Target, bacterial ribosomal RNA small subunit methyltransferase H: MHIPVLLQKTLEYLQPRNGGRYIDATAGQGGHLREILKHIGARGRVMAIDWDPVAIAYLKSEFASDARNGRCMFVQGNFAHIKEYVVRFHMGQLDGVLFDFGLSRATIEESGKGFSFQKNEPLVMTYGSDVEQTAEDVVNNTPERELADIIFQFGEDRLSRRIAHAIVLQRQRHRITMTSELVACVMSAYPPRFRHGRIHPATKTFQAIRIVVNKELENISRALPDALDMLCLSGRIVALSYHSLEDRIVKNVFQDASRDHQGLILTKKPITPLKQEKEQNPSSRSAKLRAFEKK

Starting design, a 78-residue minibinder: RRRLSREETEREIKKAFDDFDRALNKILKELKRAFRNADDDDDEDDFKEDLRRLFRNFDYWFDRMRDEVMDALERYLL

Predicted starting complex, target first:
Amino acid sequence: MHIPVLLQKTLEYLQPRNGGRYIDATAGQGGHLREILKHIGARGRVMAIDWDPVAIAYLKSEFASDARNGRCMFVQGNFAHIKEYVVRFHMGQLDGVLFDFGLSRATIEESGKGFSFQKNEPLVMTYGSDVEQTAEDVVNNTPERELADIIFQFGEDRLSRRIAHAIVLQRQRHRITMTSELVACVMSAYPPRFRHGRIHPATKTFQAIRIVVNKELENISRALPDALDMLCLSGRIVALSYHSLEDRIVKNVFQDASRDHQGLILTKKPITPLKQEKEQNPSSRSAKLRAFEKK
Amino acid sequence: RRRLSREETEREIKKAFDDFDRALNKILKELKRAFRNADDDDDEDDFKEDLRRLFRNFDYWFDRMRDEVMDALERYLL
């Protein structure tokens, strides 16, 4: 069982209440869901969303009793459609919505879809079966110029043009289908002195491709305003981001909503993990929590 | 490398500048947003990081435009 990043702070800002209606938009293995269920009482309701059908199957088994009691329901799907789910399941206005944008360890280590390069896996990187293109498609079919732009914009790698060129040269010889082949392209583009930093050279490229494959930033940009619209007065959104691109969207949406007099920003500065948590859970090192309260 | 006609060269140069113009417009929109956020009690460290990111973006798109223009001109002069 994976303990969620910033669990205590998430609960502090989300404030699950007896009888409240909540959405866990990124339910994963149910770490947040379990804690929300402890606080909402017999009449409370939480909708658990996850794009990964494996996660939903696990949640249905783990929380079967809560589902039978009408306290929990499960949606396998993309949280970009959150408004449609709220209408379909008659949730009404919400007391809170939680987004945790990080990848689960199960997805990274166990999917076999090439989200990580620790094992040599096919370049798939899709979260759901309805995703239109794979990582293999992006790497082999995207023109060099656009590929460089993707790696720069979504990976923030200054060597993006060198990496894209290496990818295009390799794919002209043989289609790139496996994670190890993509890593080799990235490594060939990195000068040797840059290969020994804290972050593996391929990390940013894998992040960029994953973001494009799943339209991750577009999904966040659609979901957050819809979630705000569906909050009741004093309802709250809590969002956990794991890189600057996610955090910037969250910050901007909350700033716009505050400017439009829709509520209050609860986190002038984002909440970050304490040193102890960062040491015990490396995935938490870049985490930022932001919260907004509708008024 | 294939030589470009005058018309092909002009199209490539126009495309390079059009791409830069779109990027510059996005940078300007983001800059305006950074100032608005600073006025709304934004974190000073966030504002500084926003500015650093915007300059990195400008450098990337300018270098890309410059290199594409130079490549097109070199191909025309083959």
């Amino acid at each position: 069982m994976h303990i969620p990043v910033l669990l205590q702070k998430t609960l502090e800002y989300l404030q699950p209440r007896n009888g409240g209606r909540y959405i866990d938009a990124t339910a994963g293995q149910g770490g947040h869901l379990r804690e929300i269920l402890k606080h909402i009482g017999a009449r409370g309701r939480v909708m658990a969303i996850d794009w990964d059908p494996v996660a939903i199957a696990y949640l249905k088994s783990e929380f079967a009793s809560d589902a039978r009691n009408g306290r929990c329901m499960f949606v396998q799907g993309n949280f970009a459609h959150i408004k449609e789910y709220v209408v379909r399941f008659h949730m009404g206005q919400l007391d809170g919505v939680l987004f945790d944008f990080g990848l689960s360890r199960a997805t990274i280590e166990e999917s076999g879809k090439g989200f990580s390069f620790q094992k040599n896996e096919p370049l798939v990187m899709t979260y759901g079966s309805d995703v239109e293109q794979t990582a293999e498609d992006v790497v082999n079919n995207t023109p060099e110029r656009e590929l460089a732009d993707i790696i720069f914009q979504f990976g923030e790698d200054r060597l993006s043009r060198r990496i894209a060129h290496a990818i295009v040269l390799q794919r002209q010889r043989h289609r790139i289908t496996m994670t190890s082949e993509l890593v080799a392209c990235v490594m060939s583009a990195y000068p040797p002195r840059f290969r020994h930093g804290r972050i593996h050279p391929a990390t940013k490229t894998f992040q960029a491709i994953r973001i494009v494959v799943n339209k991750e930033l577009e999904n966040i940009s659609r979901a957050l305003p819809d979630a705000l619209d569906m909050l009741c007065l004093s309802g709250r959104i809590v969002a956990l981001s794991y890189h600057s691109l996610e955090d910037r969207i969250v910050k901007n949406v909350f700033q716009d909503a505050s400017r439009d007099h829709q509520g209050l920003i609860l986190t002038k500065k984002p909440i970050t993990p304490l040193k102890q948590e960062k040491e015990q859970n490396p995935s938490s090192r870049s985490a930022k929590l932001r919260a907004f309260e509708k008024k | 490398r294939r030589r470009l006609s005058r018309e092909e060269t002009e199209r490539e140069i126009k495309k390079a500048f059009d791409d830069f113009d779109r990027a510059l417009n996005k940078i300007l929109k983001e800059l305006k947003r950074a100032f608005r956020n600073a006025d709304d009690d934004d974190d000073e460290d966030d504002f500084k990081e926003d500015l650093r990111r915007l300059f990195r973006n400008f450098d990337y798109w300018f270098d890309r435009m410059r290199d594409e223009v130079m490549d097109a001109l070199e191909r025309y002069l083959l």

The binder's two helices meet two patches on the target. Helix 1 lies against Asn252, Gln255, Asp256 and Arg259, while helix 2 reaches from Arg248 and Lys251 across to Arg145, Asp149, Phe152 and Arg161. Throughout, residues with two-digit numbers belong to the binder and those with three-digit numbers to the target. All structures and outcomes described here are computed, and none has been measured. Each step is compared with the baseline, the best design up to that point.

Step 1 is Arg33→Asp/Asp67→Gln. Arg33, in helix 1, rests on Asn252 and forms a salt bridge with Asp256, though it sits near the like-charged Arg259. Asp67, in helix 2, pairs with Arg161. The variant is inferior by the score and is dropped. Asp33 places a negative charge beside Asp256, and Gln67 only grazes Arg161. The new repulsion, the lost charge pairs or both could account for the decline.

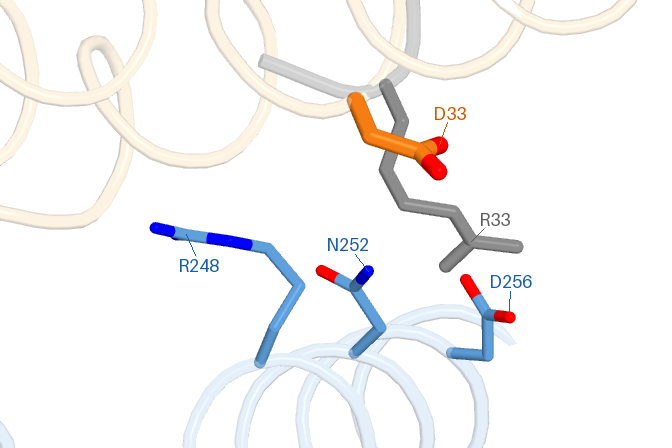
Arg33→Asp near Arg248, Asn252 and Asp256, with the old side chain in gray, the new one in orange and target residues in blue. The close-ups each come from a single predicted structure, whose polar contacts are dashed; the discussion ignores those that don't recur across predictions.

Step 2, Leu54→Ser/Met70→Ala, changes two helix 2 residues that have no lasting contact with the target. The predicted effect is positive, and this variant becomes the baseline. Neither new residue engages the target. Elsewhere, Asp43 gains a salt bridge with Lys269 and Arg53 one with Glu156, while Asp46 comes near the like-charged Asp247. A small shift in how the binder sits is possible, but contacts at the mutated positions do not explain the gain.

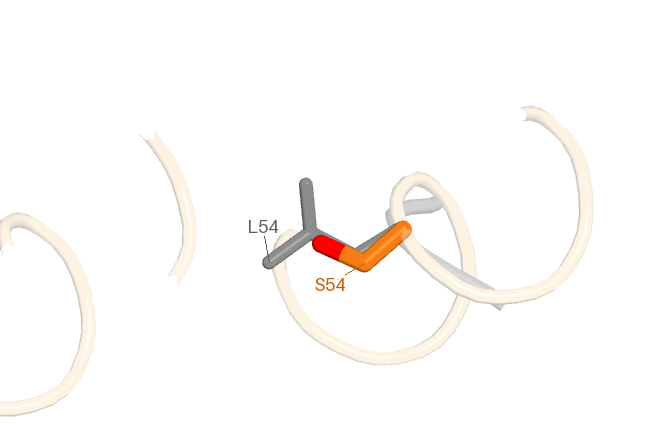
Leu54→Ser, with no target residue close enough to be drawn.

Step 3 introduces Asp41→Tyr/Trp61→Phe. Asp41, in the loop between the helices, just brushes Lys268, and Trp61 lies against Asp149 and Gln153. The pair is predicted to stabilize the complex, and both mutations are carried forward. Tyr41 hydrogen-bonds to the backbone of Lys251 and nestles against Lys251, Ile265 and Lys268, whereas Phe61 largely withdraws from its partners. Asp19 gains a salt bridge with Arg145 and Arg33 adds hydrogen bonds, although the Asp43–Lys269 and Asp46–Arg290 salt bridges disappear. Tyrosine plausibly suits this spot because its ring can cover isoleucine and the hydrocarbon stems of lysines while keeping a polar tip. Its contribution cannot be separated from that of Phe61.

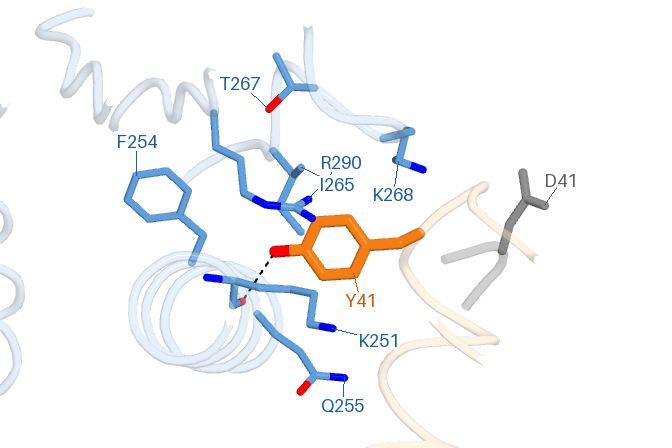
Asp41→Tyr among Lys251, Ile265 and Lys268, with the old binder laid onto the new pose.

Step 4 tests Arg36→Tyr/Arg53→Gln. Each arginine leans on a target arginine, Arg36 on Arg259 and Arg53 on Arg248, and Arg36 also makes a backbone hydrogen bond to Gln255. The change is predicted to be harmless but no improvement, so the baseline stands. Tyr36 keeps the backbone bond and settles against Gln255, while Gln53 makes only faint contact with Glu156 and Arg248. Relief from like charges may be offset by the loss of close contact with the two target arginines.

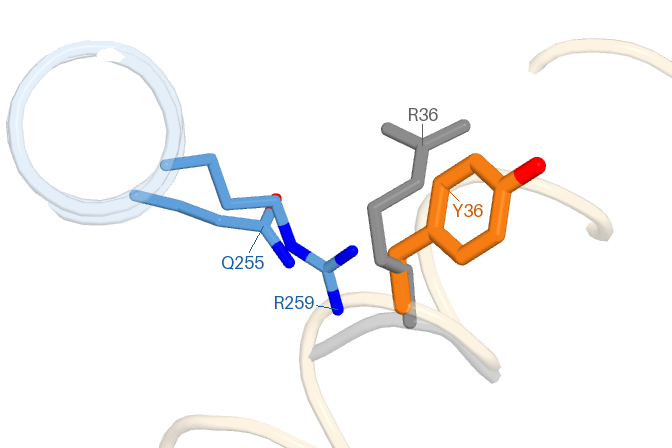
Arg36→Tyr beside Gln255 and Arg259.

In step 5 the mutations are Lys15→Tyr/Tyr60→Leu. Lys15 sits near the like-charged Arg145. Tyr60, in helix 2, lies against Asp149, Phe152 and Arg161, and hydrogen-bonds to Asp149 and to the backbone at Ala148 and Asp149. The variant is far inferior by the score and is discarded. No reliable placement of the binder emerges, so new contacts cannot be described. Leucine has neither the ring nor the hydroxyl of tyrosine, which makes position 60 the likelier cause, though Tyr15 may contribute.

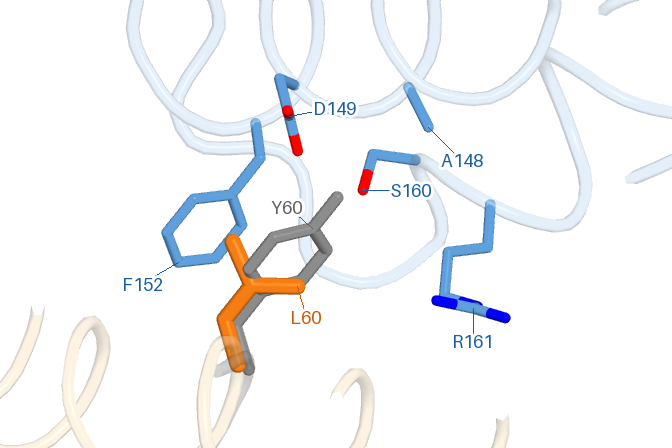
Tyr60→Leu near Ala148, Asp149, Phe152 and Arg161.

Step 6 makes two changes in helix 2, Arg56→Ala/Asp63→Asn. Arg56 rests against the like-charged Arg158, and Asp63 is at the fringe of Arg161. The predicted effect is neutral, and the baseline is retained. Ala56 skims Phe152, Asn63 remains marginal, and Glu49 comes near the like-charged Glu156. Neither original side chain appears to be essential.

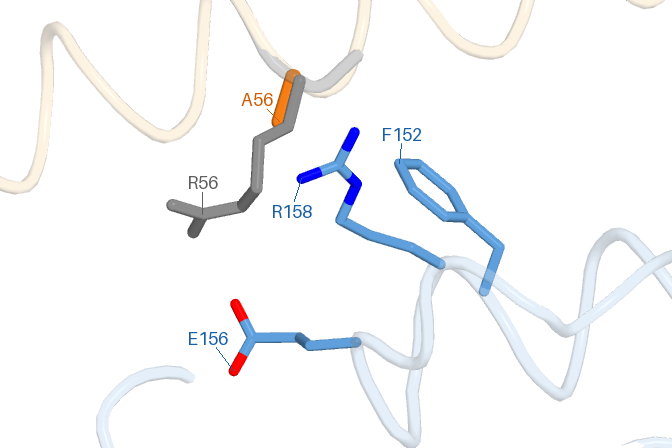
Arg56→Ala near Phe152, Glu156 and Arg158.

Step 7 combines Asp42→Thr/Tyr60→Trp. Asp42 ties the loop to Lys268 through a hydrogen bond between the two backbones, and Tyr60 bonds to Ala148 and Asp149 while touching Phe152 and Arg161. The combination is expected to hurt and is set aside. Thr42 bonds to Gln255 in place of Lys268, and Arg33 and Arg36 lose their bonds to Gln255. Trp60 covers much the same surface as tyrosine and bonds to Ser160, but lacks the original hydrogen bonds. An aromatic ring alone may be insufficient here, although the rearranged loop is also a possible cause.

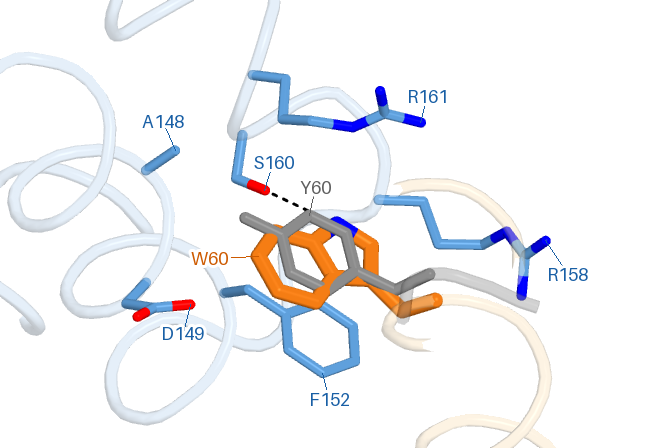
Tyr60→Trp among Ala148, Asp149, Phe152, Ser160 and Arg161.

Step 8 is Asp40→Gln/Asp43→Leu. Asp40, at the end of helix 1, hydrogen-bonds to Gln255 and forms a salt bridge with Arg259, and Asp43 in the loop lies against Lys269. The mutations are predicted to destabilize the complex severely and are not kept. The binder's position is too uncertain for contacts to be assigned. Removing two negative charges that face a surface rich in lysine and arginine is a plausible reason.

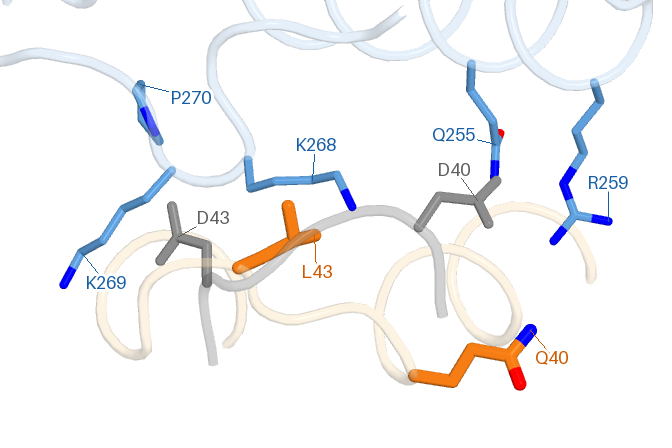
Asp40→Gln/Asp43→Leu near Gln255, Arg259 and Lys269, with the variant laid onto the earlier design's pose.

Step 9 uses the same mutation at position 40 with a different partner, Asp40→Gln/Arg53→Tyr. The residues replaced are the aspartate that holds Gln255 and Arg259 and the arginine that leans on Arg248. This variant is inferior by the score, leaving the baseline unchanged. Gln40 still touches Gln255 and bonds to Ser258, but the salt bridge is gone, and Tyr53 rests on Arg248. Since position 53 accepts glutamine in step 4, the lost bridge is the stronger suspect. The milder decline here suggests that Leu43 adds to the damage in step 8.

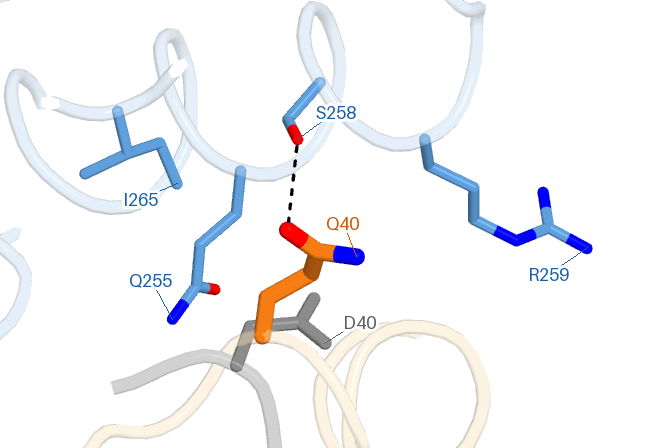
Asp40→Gln near Gln255, Ser258 and Arg259.

Step 10 applies Asp19→Ser/Asp43→Gly. Asp19, in helix 1, pairs with Arg145, and Asp43 touches Lys269. The predicted effect is negative, and neither mutation is adopted. Ser19 keeps only a hydrogen bond to Arg145, Gly43 loses steady contact with the target, and Asp46 trades its salt bridge with Lys251 for one with Arg290. Weaker charge attraction may be responsible, and glycine may also loosen the loop.

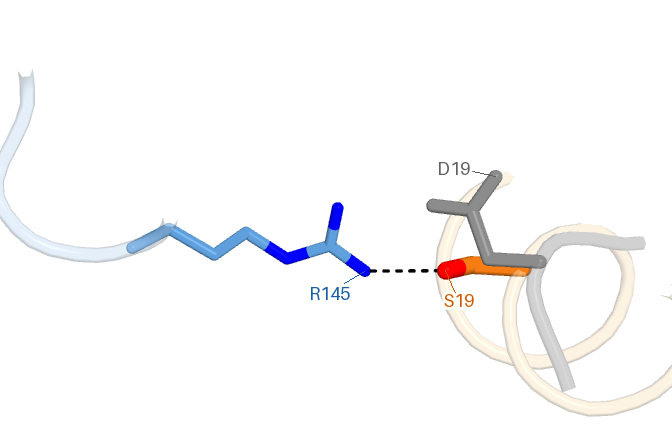
Asp19→Ser beside Arg145.

Step 11 examines Tyr41→Ser/Asp50→Trp. Tyr41 sits among Lys251, Ile265 and Lys268, while Asp50, in helix 2, forms salt bridges with Arg248 and Lys251. The pair is predicted to be harmful, so the baseline holds. Ser41 scarcely reaches the target, and Trp50 lies on Arg248 with no charge to offer it. The result fits a need for a large side chain at 41, an acid at 50, or both.

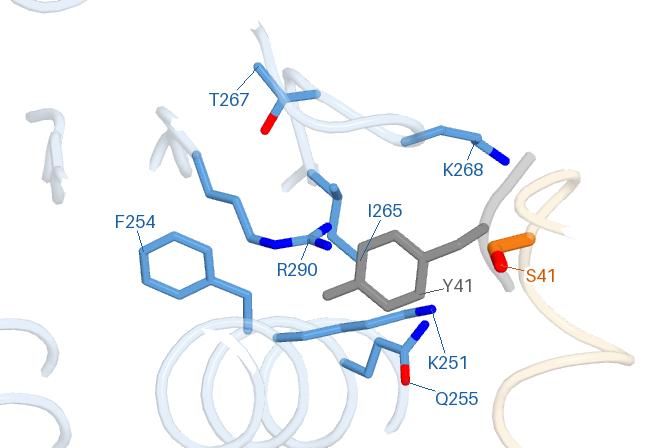
Tyr41→Ser near Lys251, Ile265 and Lys268.

Step 12 brings in Arg33→Gln/Asp43→Glu. Arg33 hydrogen-bonds to Gln255 and the Asn252 backbone and pairs with Asp256, and Asp43 rests on Lys269. By the score the variant is about level with the baseline, which stays in place. Gln33 keeps contact with Asn252 and the bond to Gln255. The longer Glu43 forms salt bridges with Lys251 and Arg290 and touches Lys269 and Pro270, but Asp50 loses its bridge to Lys251. These gains and losses may cancel. The Arg33–Asp256 pair thus seems dispensable in this setting, which points to repulsion at Asp256 or the change at position 67 as the problem in step 1.

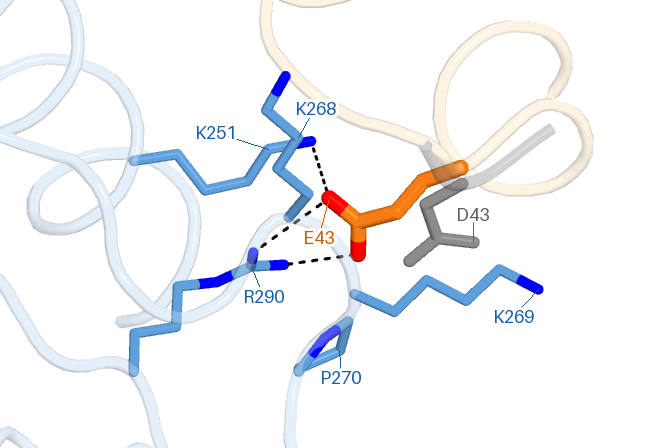
Asp43→Glu among Lys251, Lys269, Pro270 and Arg290.

Step 13 is Asp40→Trp/Phe61→Tyr. Asp40 engages Gln255 and Arg259, whereas Phe61 has only glancing contact with Asp149 and Gln153. These mutations are expected to hurt and are not carried forward. Trp40 spreads over Gln255, Ser258 and Arg259 and bonds to Ser258, and Tyr61 bonds to Gln153. Arg33 and Arg36 lose their bonds to Gln255. The added surface apparently cannot replace the charge pair with Arg259, in line with both Gln40 variants, though an effect of Tyr61 is not excluded.

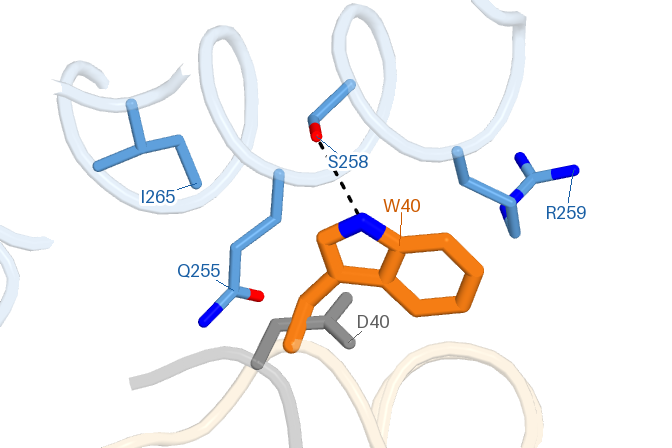
Asp40→Trp near Gln255, Ser258 and Arg259.

Step 14 joins Tyr60→Leu/Glu68→Tyr. Tyr60 makes its hydrogen bonds and close contacts around Asp149, and Glu68 forms a salt bridge with Arg145. The predicted effect is strongly negative, and the variant is rejected. Leu60 touches only Phe152, and Tyr68 lies against Arg145 without a salt bridge. Both Leu60 variants fall sharply despite having different second mutations, which implicates the loss of Tyr60 without isolating it.

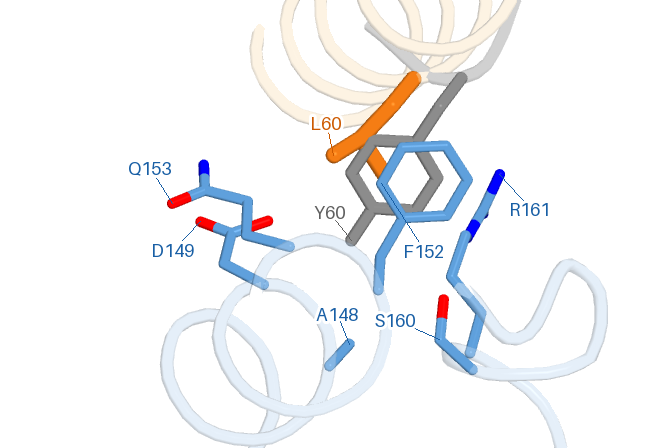
Tyr60→Leu near Ala148, Asp149, Phe152 and Arg161.

The best design overall is the one from step 3, carrying Asp41→Tyr/Leu54→Ser/Trp61→Phe/Met70→Ala. It is far superior to the start by the score, and its interface is predicted with confidence.

Its sequence is: RRRLSREETEREIKKAFDDFDRALNKILKELKRAFRNADDYDDEDDFKEDLRRSFRNFDYFFDRMRDEVADALERYLL

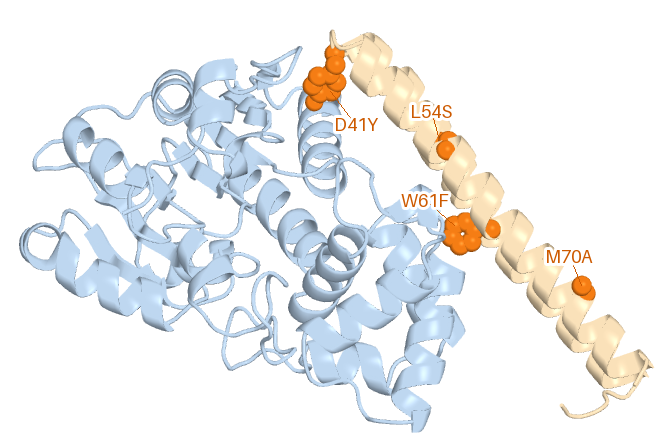
The whole final complex, with the target in pale blue, the binder in pale orange and the side chains that differ from the start as orange spheres.

The predictions favor a binder with a tyrosine on each patch and acidic side chains facing the target's lysines and arginines. Because the mutations come in pairs, each assignment is an inference. The clearest preferences are for Tyr60, which combines ring contact with hydrogen bonds at Ala148 and Asp149, and for Asp40 opposite Arg259. Tyr41 against Lys251, Ile265 and Lys268 is also favored, as is either aspartate or glutamate at 43. More tentatively, the predictions support acids at 19 and 68 for Arg145, at 50 for Arg248 and Lys251, and at 67 for Arg161. Positions 36, 53, 56 and 63 appear to allow some change, and position 33 accepts arginine or glutamine. The predictions disfavor leucine or tryptophan at 60, an acid at 33 beside Asp256, and uncharged replacements for the acids that face basic residues, even bulky ones that cover more surface.